# Mutations in a minibinder against ribosomal protein eL33

The target was the large ribosomal subunit protein eL33 from Ignisphaera.

Target sequence: MIMQSKSNIVIGRILGYKRGGGRQYNNKVLIKVFIDSKNIHKLIGSKVIAKDSKDNTYNGKIVKIHSTKNTVAIAHFKPNIPGQLIGSTVSIFLLK

Starting binder sequence: SKKLEEAIKRLFSELGIEDKFEEAKKILKSAGLYDFSFSYYRSVLNMFAYEAKQRKDKKAKKRYKEALKIMDKLEDKYEQ

A model of the two together, with the target as the first chain:
């Protein structure tokens, strides 16, 4: 096939850290994804890139769909997202 | 491409949201996205619609939703 792979990138917004058992898990991040709900299935395994104001890059991977209705996903980030990035826009590279 | 940028800019202008075209570029740049793509701009329109809903601005939400519909038609036409 000579068709070039099409860019399939959407944006999201970091909502905050996931919490459980009285703990905050800073490597687990809730992301609102601005995607048509019909395409929510494309999120699992997708790469997430966050950048801070000094252009440092934080790499994440979507591991779970938190809410299909509200298009919220959970991503694991390495290195951990600093708190000042909550509310910031991220890019999400869909697998399909 | 230059054609794609002009098409998207025209869409924003025709729907009375031209001021949001520059905002969309700024948002995409902050996420590291410098090219013009239907995928990025559709996602930003979804964000604008979501934000309009959160502030209960029904007129703006309707306008962004209409833009999304026209964006899909434009993508089909441009890809031919």
């Amino acid at each position: 096939m000579i068709m070039q792979s099409k860019s399939n990138i959407v944006i999201g917004r970091i909502l905050g850290y996931k919490r459980g058992g009285g703990r905050q898990y800073n490597n687990k991040v809730l992301i609102k994804v601005f995607i048509d709900s019909k395409n929510i299935h494309k999120l699992i395994g997708s790469k997430v890139i966050a950048k801070d104001s000094k252009d440092n890059t934080y790499n994440g991977k979507i591991v779970k769909i938190h809410s299909t209705k509200n298009t919220v996903a959970i991503a694991h980030f390495k290195p951990n997202i600093p708190g000042q990035l909550i509310g910031s826009t991220v890019s999400i590279f869909l697998l399909k | 491409s230059k054609k794609l940028e002009e098409a998207i800019k025209r869409l924003f202008s025709e729907l009375g949201i031209e001021d949001k075209f520059e905002e969309a570029k700024k948002i995409l740049k902050s996420a590291g996205l410098y090219d013009f793509s239907f995928s990025y701009y559709r996602s930003v329109l979804n964000m604008f619609a979501y934000e309009a809903k959160q502030r209960k601005d029904k007129k703006a939400k309707k306008r962004y939703k209409e833009a999304l519909k026209i964006m899909d038609k434009l993508e089909d036409k441009y890809e031919q």

All structures and changes in binding described here were computed, not measured.

## M47A and E79H

The modeled complex suggested that M47A with E79H greatly loosened binding compared with the starting design. The binder's M47, in helix 3, had packed against the target's I11 and F34, while E79, in a loop near the C-terminus, only grazed the target's K6. The mutant could not be placed on the target with confidence. Removing most of the methionine side chain may have cost important hydrophobic contact, but the two mutations were not separated, and neither was kept.

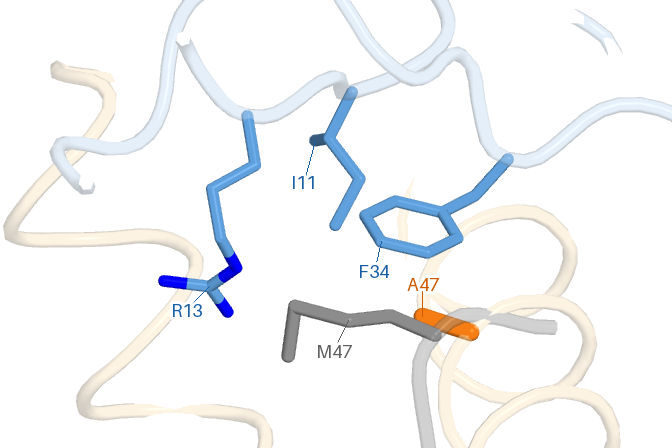
M47A beside target residues I11, R13 and F34, with the old side chain in gray, the new one in orange and the target's residues in blue. The close-ups each come from a single predicted structure, whose polar contacts are dashed; only those that persist from model to model count as bonds in the text.

## D19G

The prediction for D19G was a loss in binding, so the starting design remained the best so far. Neither aspartate nor glycine at this position in the binder's helix 2 made a persistent contact with the target. The contacts did not explain the loss, though glycine's flexibility may have weakened the helix.

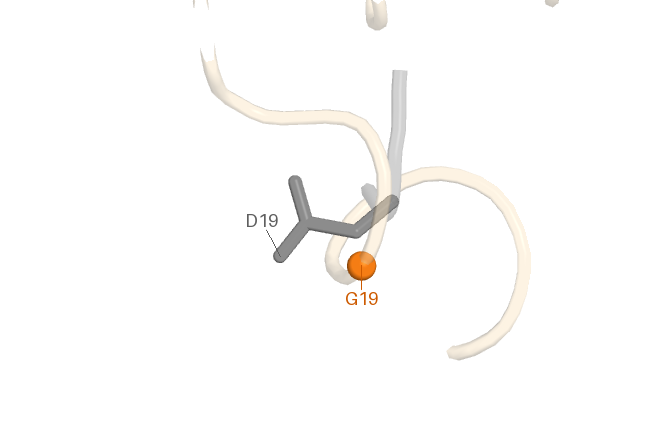
D19G, with no target residue near enough to be drawn.

## M47Y

With M47Y, the binder was predicted to fall far short of the best design so far, and the mutation was dropped. Methionine had lain against the target's I11 and F34. Tyrosine retained F34 and both packed against and hydrogen-bonded to the target's R13, but it left I11, as did the binder's V44. The bulky, rigid ring may have kept helix 3 from settling onto the target, at a cost the new hydrogen bond could not repay.

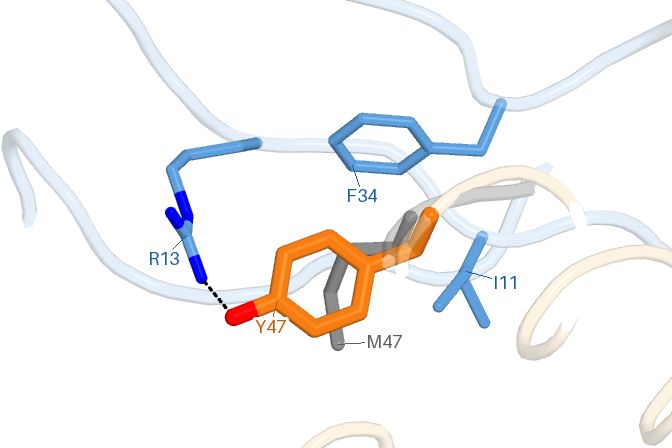
M47Y with target residues I11, R13 and F34.

## K59R

The computed outcome of K59R was a complex of about the same stability, and the mutation was not kept. Position 59, in the binder's helix 4, had no lasting contact with the target before or after this exchange of one positive side chain for another.

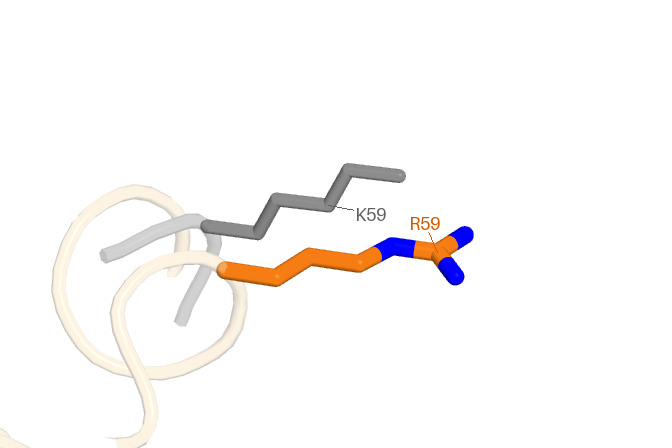
K59R, with no target residue within drawing range.

## N46L

The N46L mutation enhanced predicted affinity and gave a new best design. In the binder's helix 3, asparagine had packed against the target's F34. Leucine preserved that contact and also reached the target's I35. A nonpolar side chain probably suited these hydrophobic loop residues better than an amide, which is costly to strip of water unless it finds hydrogen-bond partners. L46 was carried forward.

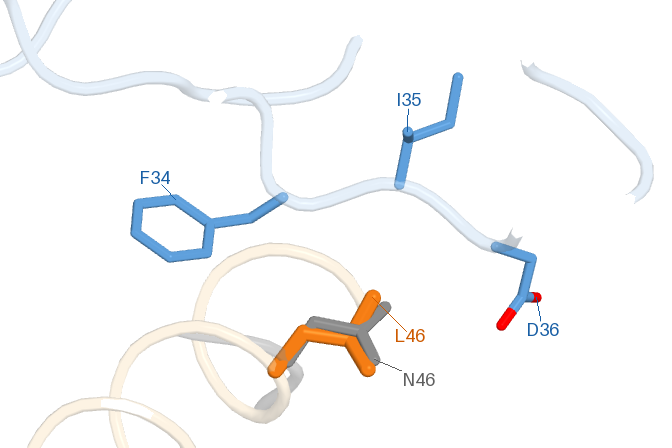
N46L among target residues F34, I35 and D36.

## A31L

Modeling suggested that A31L left binding about where it was in the N46L design, which remained the best so far. A31, in the binder's helix 2, had rested on the target's T89 and V90 and made a backbone hydrogen bond to S91 of the same strand. Leucine retained the packing but lost the bond.

Neighboring contacts shifted too. The binder's I27 left the target's T89, L33 left S91, and M47 moved from I11 to R13, while S43 gained packing on I11. The larger side chain seemed to rearrange the interface without net benefit.

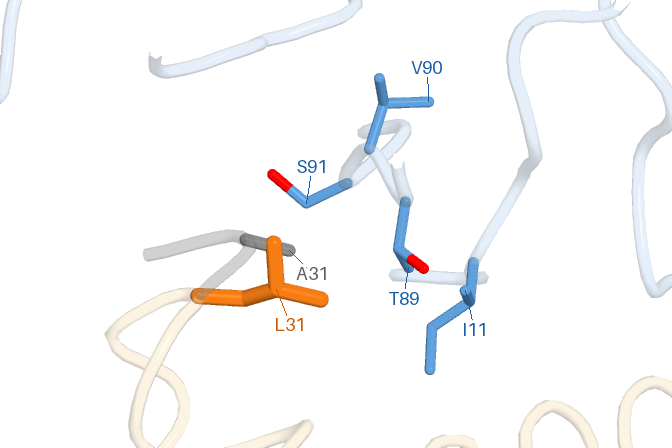
A31L with target residues I11, T89, V90 and S91.

## R63K

The binding prediction for R63K was essentially no change, and R63 stayed. The mutation preserved a positive charge in the binder's helix 4, where neither side chain consistently touched the target.

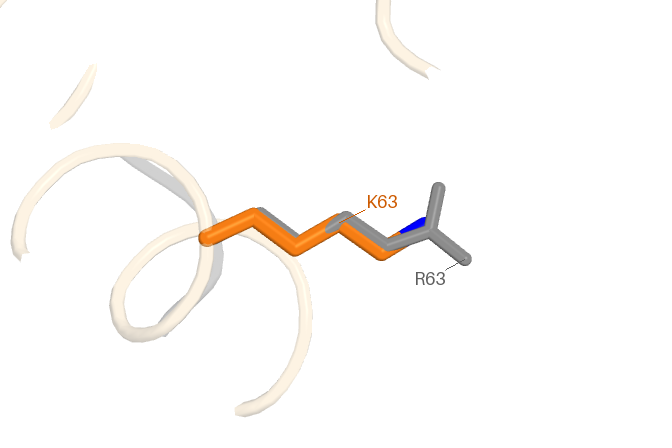
R63K, with no target residue close enough to appear.

## E22D

The design carrying E22D was predicted to perform like the best so far and did not replace it. Aspartate shortened an acidic side chain in the binder's helix 2, and like the glutamate before it had no regular partner on the target.

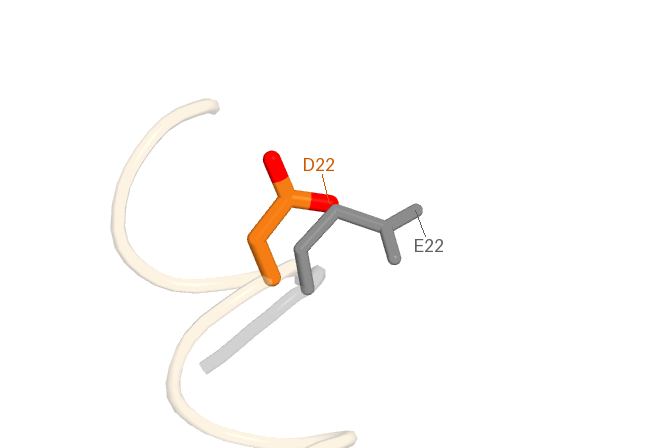
E22D, with no target residue near enough to be shown.

## Y40M and M47Q

Together, Y40M and M47Q stabilized the modeled complex, giving a new best design. Both positions lay in the binder's helix 3. Y40 had packed against the target's I9 and shared a backbone-to-backbone hydrogen bond with it. Methionine lost that bond but packed against both I9 and the target's Q4. At position 47, glutamine retained the target's F34 and gave up I11.

Elsewhere, the binder's A31 gained packing on the target's S91, and S37 packed against the target's K6 and hydrogen-bonded to its backbone. A flexible methionine may have fitted the target's N-terminal segment better than an aromatic ring, although this design alone could not divide the credit. Both mutations were carried forward with L46.

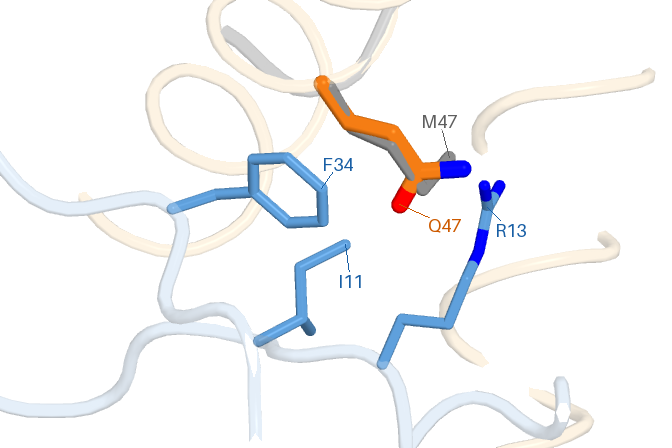
M47Q beside target residues I11, R13 and F34.

## S39A and Q47E

The combination of S39A and Q47E was roughly neutral for predicted affinity and was not adopted. The binder's S39, in helix 3, had hydrogen-bonded to the backbone of the target's K6 and I9. Alanine, lacking a hydroxyl, retained only the packing against the target's S7. Meanwhile E47 stayed on the target's F34 and added packing and a salt bridge with R13, and the binder's D35 gained a backbone hydrogen bond to K6. The gains may have offset the losses, or none may have mattered much.

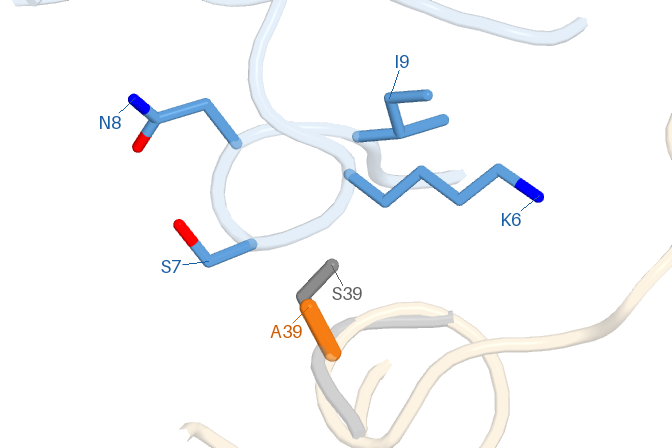
S39A with target residues K6, S7, N8 and I9.

## S30D and E51D

The modeled complex indicated that S30D with E51D made little difference to binding, and the best design so far stood. S30, in the binder's helix 2, had only brushed the target's K51 and T89, and aspartate brushed K51 alone. In helix 3, D51 preserved the salt bridge that E51 had made with the target's R13, suggesting that either acid could reach it. The binder's Q47 gained packing on the target's I11 and R13, while I27 lost T89 and A31 lost T89 and V90.

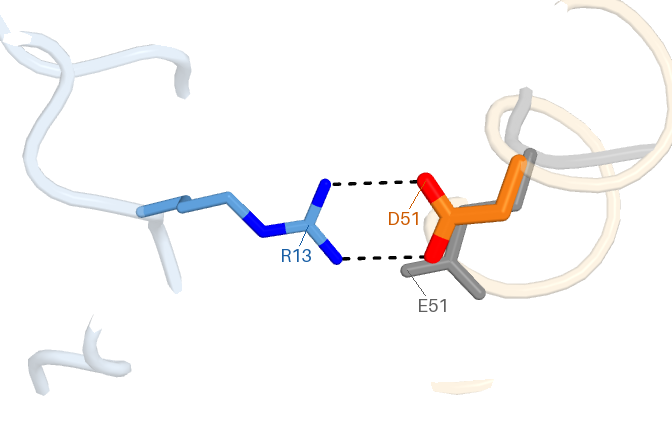
E51D with the target's R13.

## L33Y and V44M

For L33Y with V44M, the prediction was a large loss in binding, and both were discarded. L33, in the binder's loop between helices 2 and 3, had packed against the target's I9 and S91. Tyrosine left I9, packed against S91 and F93, and hydrogen-bonded to S91. In helix 3, M44 touched the target's I11 as valine had.

The binder's L28 and S43 gained packing on I11, but A31 lost its packing on V90 and S91 and its backbone hydrogen bond to S91. Either enlarged side chain might have displaced the end of helix 2 from that strand.

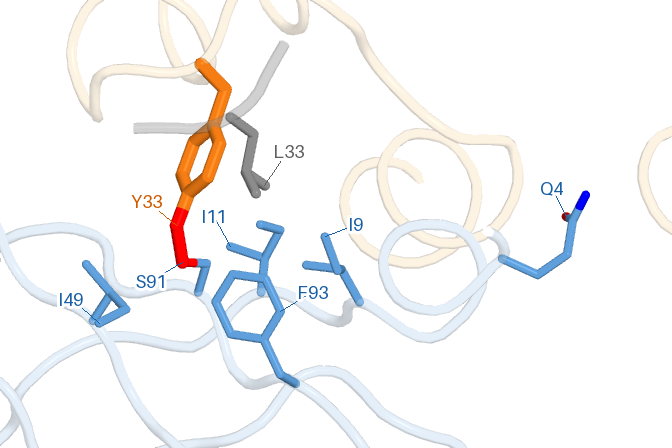
L33Y among target residues Q4, I9, I11, I49, S91 and F93.

## L33Q and Q47I

With L33Q and Q47I, the binder was predicted to underperform the best design so far, so neither was retained. Q33 still lay against the target's I9 but exchanged leucine's packing on S91 for a hydrogen bond. I47 packed against the target's I11 as well as F34.

The binder's L28 and S43 gained packing on I11, and S30 hydrogen-bonded to the target's T89. However, I27, A31 and V44 lost their packing on T89, S91 and I11, respectively. A polar amide beside I9 could have been unfavorable, as could a β-branched residue in helix 3, and this design did not distinguish them.

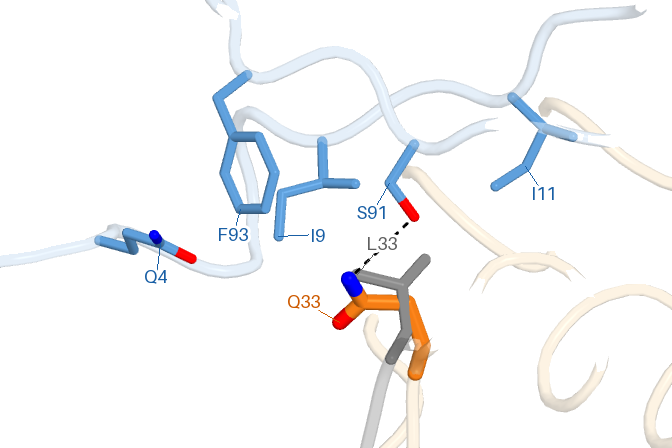
L33Q among target residues Q4, I9, I11, S91 and F93.

## A31G

A31G left the computed stability of the complex about unchanged, and alanine stayed. Glycine gave up the packing against the target's T89, V90 and S91 but preserved the backbone hydrogen bond to S91. The binder's L33 gained contact with the target's F93, while S39 lost S7. Since leucine had been tolerated without the bond and glycine without the packing, neither interaction appeared indispensable on its own.

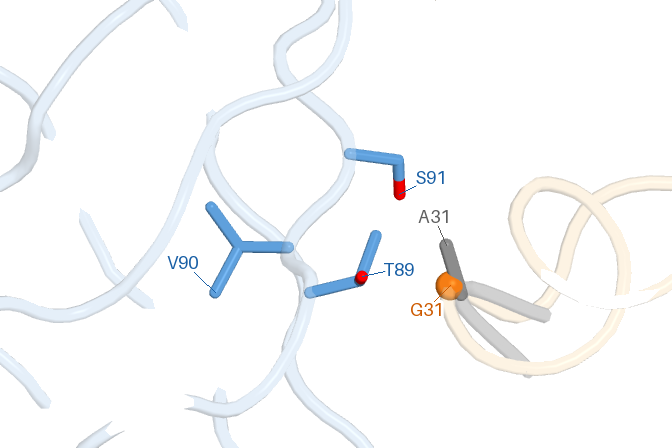
A31G beside target residues T89, V90 and S91.

## S43L and L46M

The S43L and L46M pair sharply reduced predicted affinity and was rejected. The binder's S43, in helix 3, had packed against the target's V10 and hydrogen-bonded to the backbone of I11 and F34, while L46 covered F34 and I35. No reliable bound arrangement emerged for the mutant. Leucine has no hydroxyl to make serine's bonds and may have been too large so near the target's backbone. That was a plausible cause, but a contribution from L46M could not be excluded.

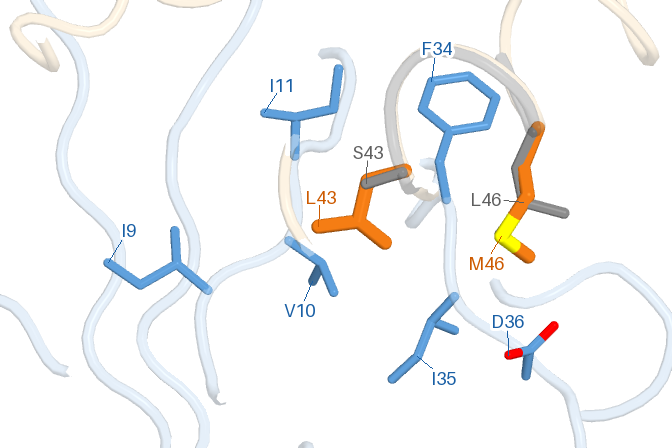
S43L and L46M laid onto the earlier design's pose, with target residues I9, V10, I11, F34, I35 and D36.

## Q47M

The model suggested that Q47M did not appreciably change binding, and Q47 was retained. Restoring methionine recovered packing on the target's I11 alongside F34, and the binder's L33 gained contact with the target's F93. Because this design still carried M40, it implied that the earlier gain from Y40M and M47Q had come mainly from Y40M.

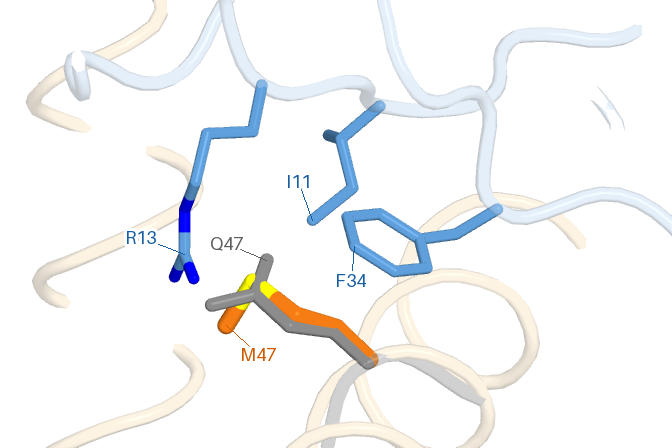
Q47M with target residues I11, R13 and F34.

## Y50F

The predicted effect of Y50F on binding was negligible, and the mutation was not taken forward. In the binder's helix 3, phenylalanine packed against the target's K32 and F34 just as tyrosine had, suggesting that the ring supplied this contact and the hydroxyl was dispensable. The binder's D35 lost its salt bridge with the target's K6 without evident cost.

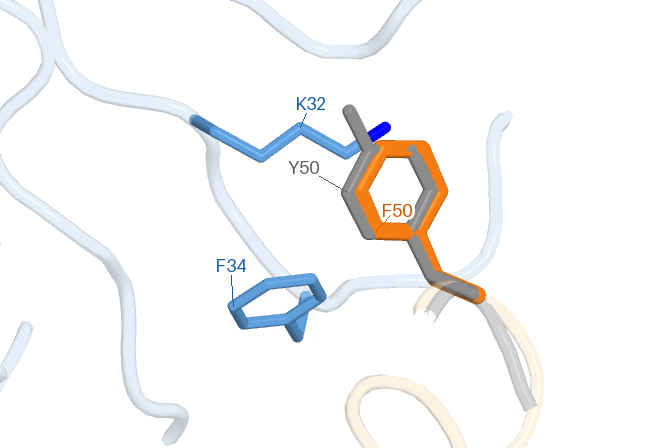
Y50F beside target residues K32 and F34.

## L33I

The L33I design was predicted to bind less well than the best so far, and leucine stayed. Isoleucine retained packing on the target's S91 but lost I9. The binder's A31 also lost its packing on S91, and S37 its hydrogen bond to the backbone of the target's K6. Leucine and isoleucine are alike in size and hydrophobicity, so shape was the likely cause: branching nearer the backbone may have shifted the loop. This agreed with the losses seen in the paired designs carrying Y33 and Q33.

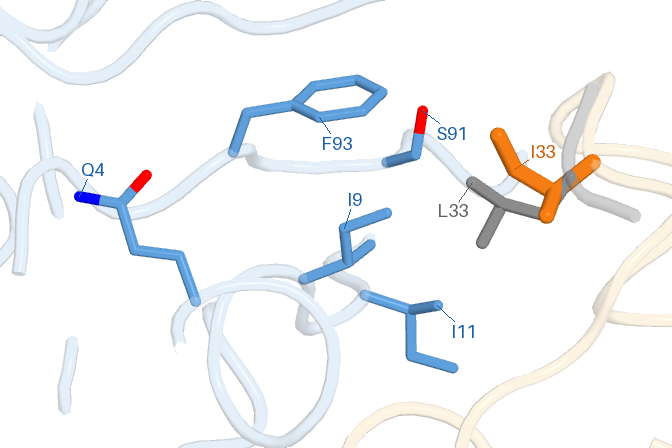
L33I among target residues Q4, I9, I11, S91 and F93.

## The resulting design

The best design overall carried Y40M, N46L and M47Q. It was predicted to bind far better than the starting design, and its interface was modeled with confidence.

Final binder sequence: SKKLEEAIKRLFSELGIEDKFEEAKKILKSAGLYDFSFSMYRSVLLQFAYEAKQRKDKKAKKRYKEALKIMDKLEDKYEQ

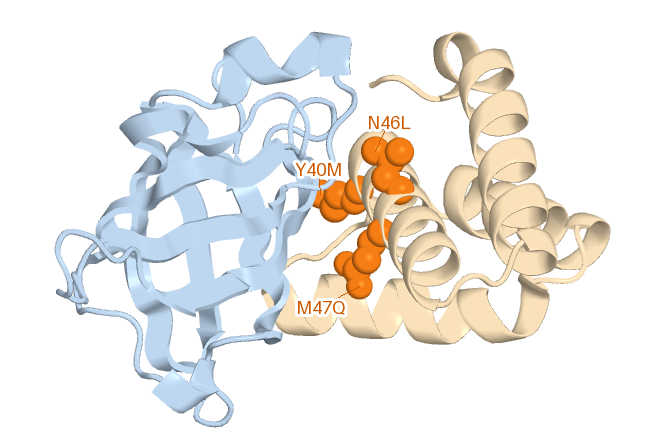
The whole final complex, with the target in pale blue, the binder in pale orange and the side chains that differ from the start as orange spheres.

## What the predictions favored against eL33

The predictions favored a binder whose helix 3 lay across the target's I9, V10, I11, F34 and I35. Nonpolar side chains suited this surface: leucine at binder position 46 against F34 and I35, and, by inference, methionine at 40 against Q4 and I9. Every improved design kept V44 on I11 and the small S43 bonded to the target's backbone. Position 47 accepted flexible, unbranched methionine or glutamine, and glutamate in a paired mutation, while either tyrosine or phenylalanine served at 50.

In the preceding loop, leucine at binder position 33 was preferred over every alternative tried, bridging the target's I9 and S91. Position 31, against T89, V90 and S91, was more permissive. Polar contacts bordered these regions, with the binder's Y34 on the target's Q4, D35, S37 and S39 on K6, R42 on D36, and an acid at 51 on R13.

The predictions argued against tyrosine at binder position 47, isoleucine at 33 and glycine at 19. Alanine or isoleucine at 47, tyrosine or glutamine at 33, methionine at 44 or 46, leucine at 43 and histidine at 79 appeared only in unfavorable pairs, so their individual costs remained uncertain. Conservative exchanges away from the interface offered no predicted gain, and new hydrogen bonds did not rescue designs that disturbed the surrounding packing.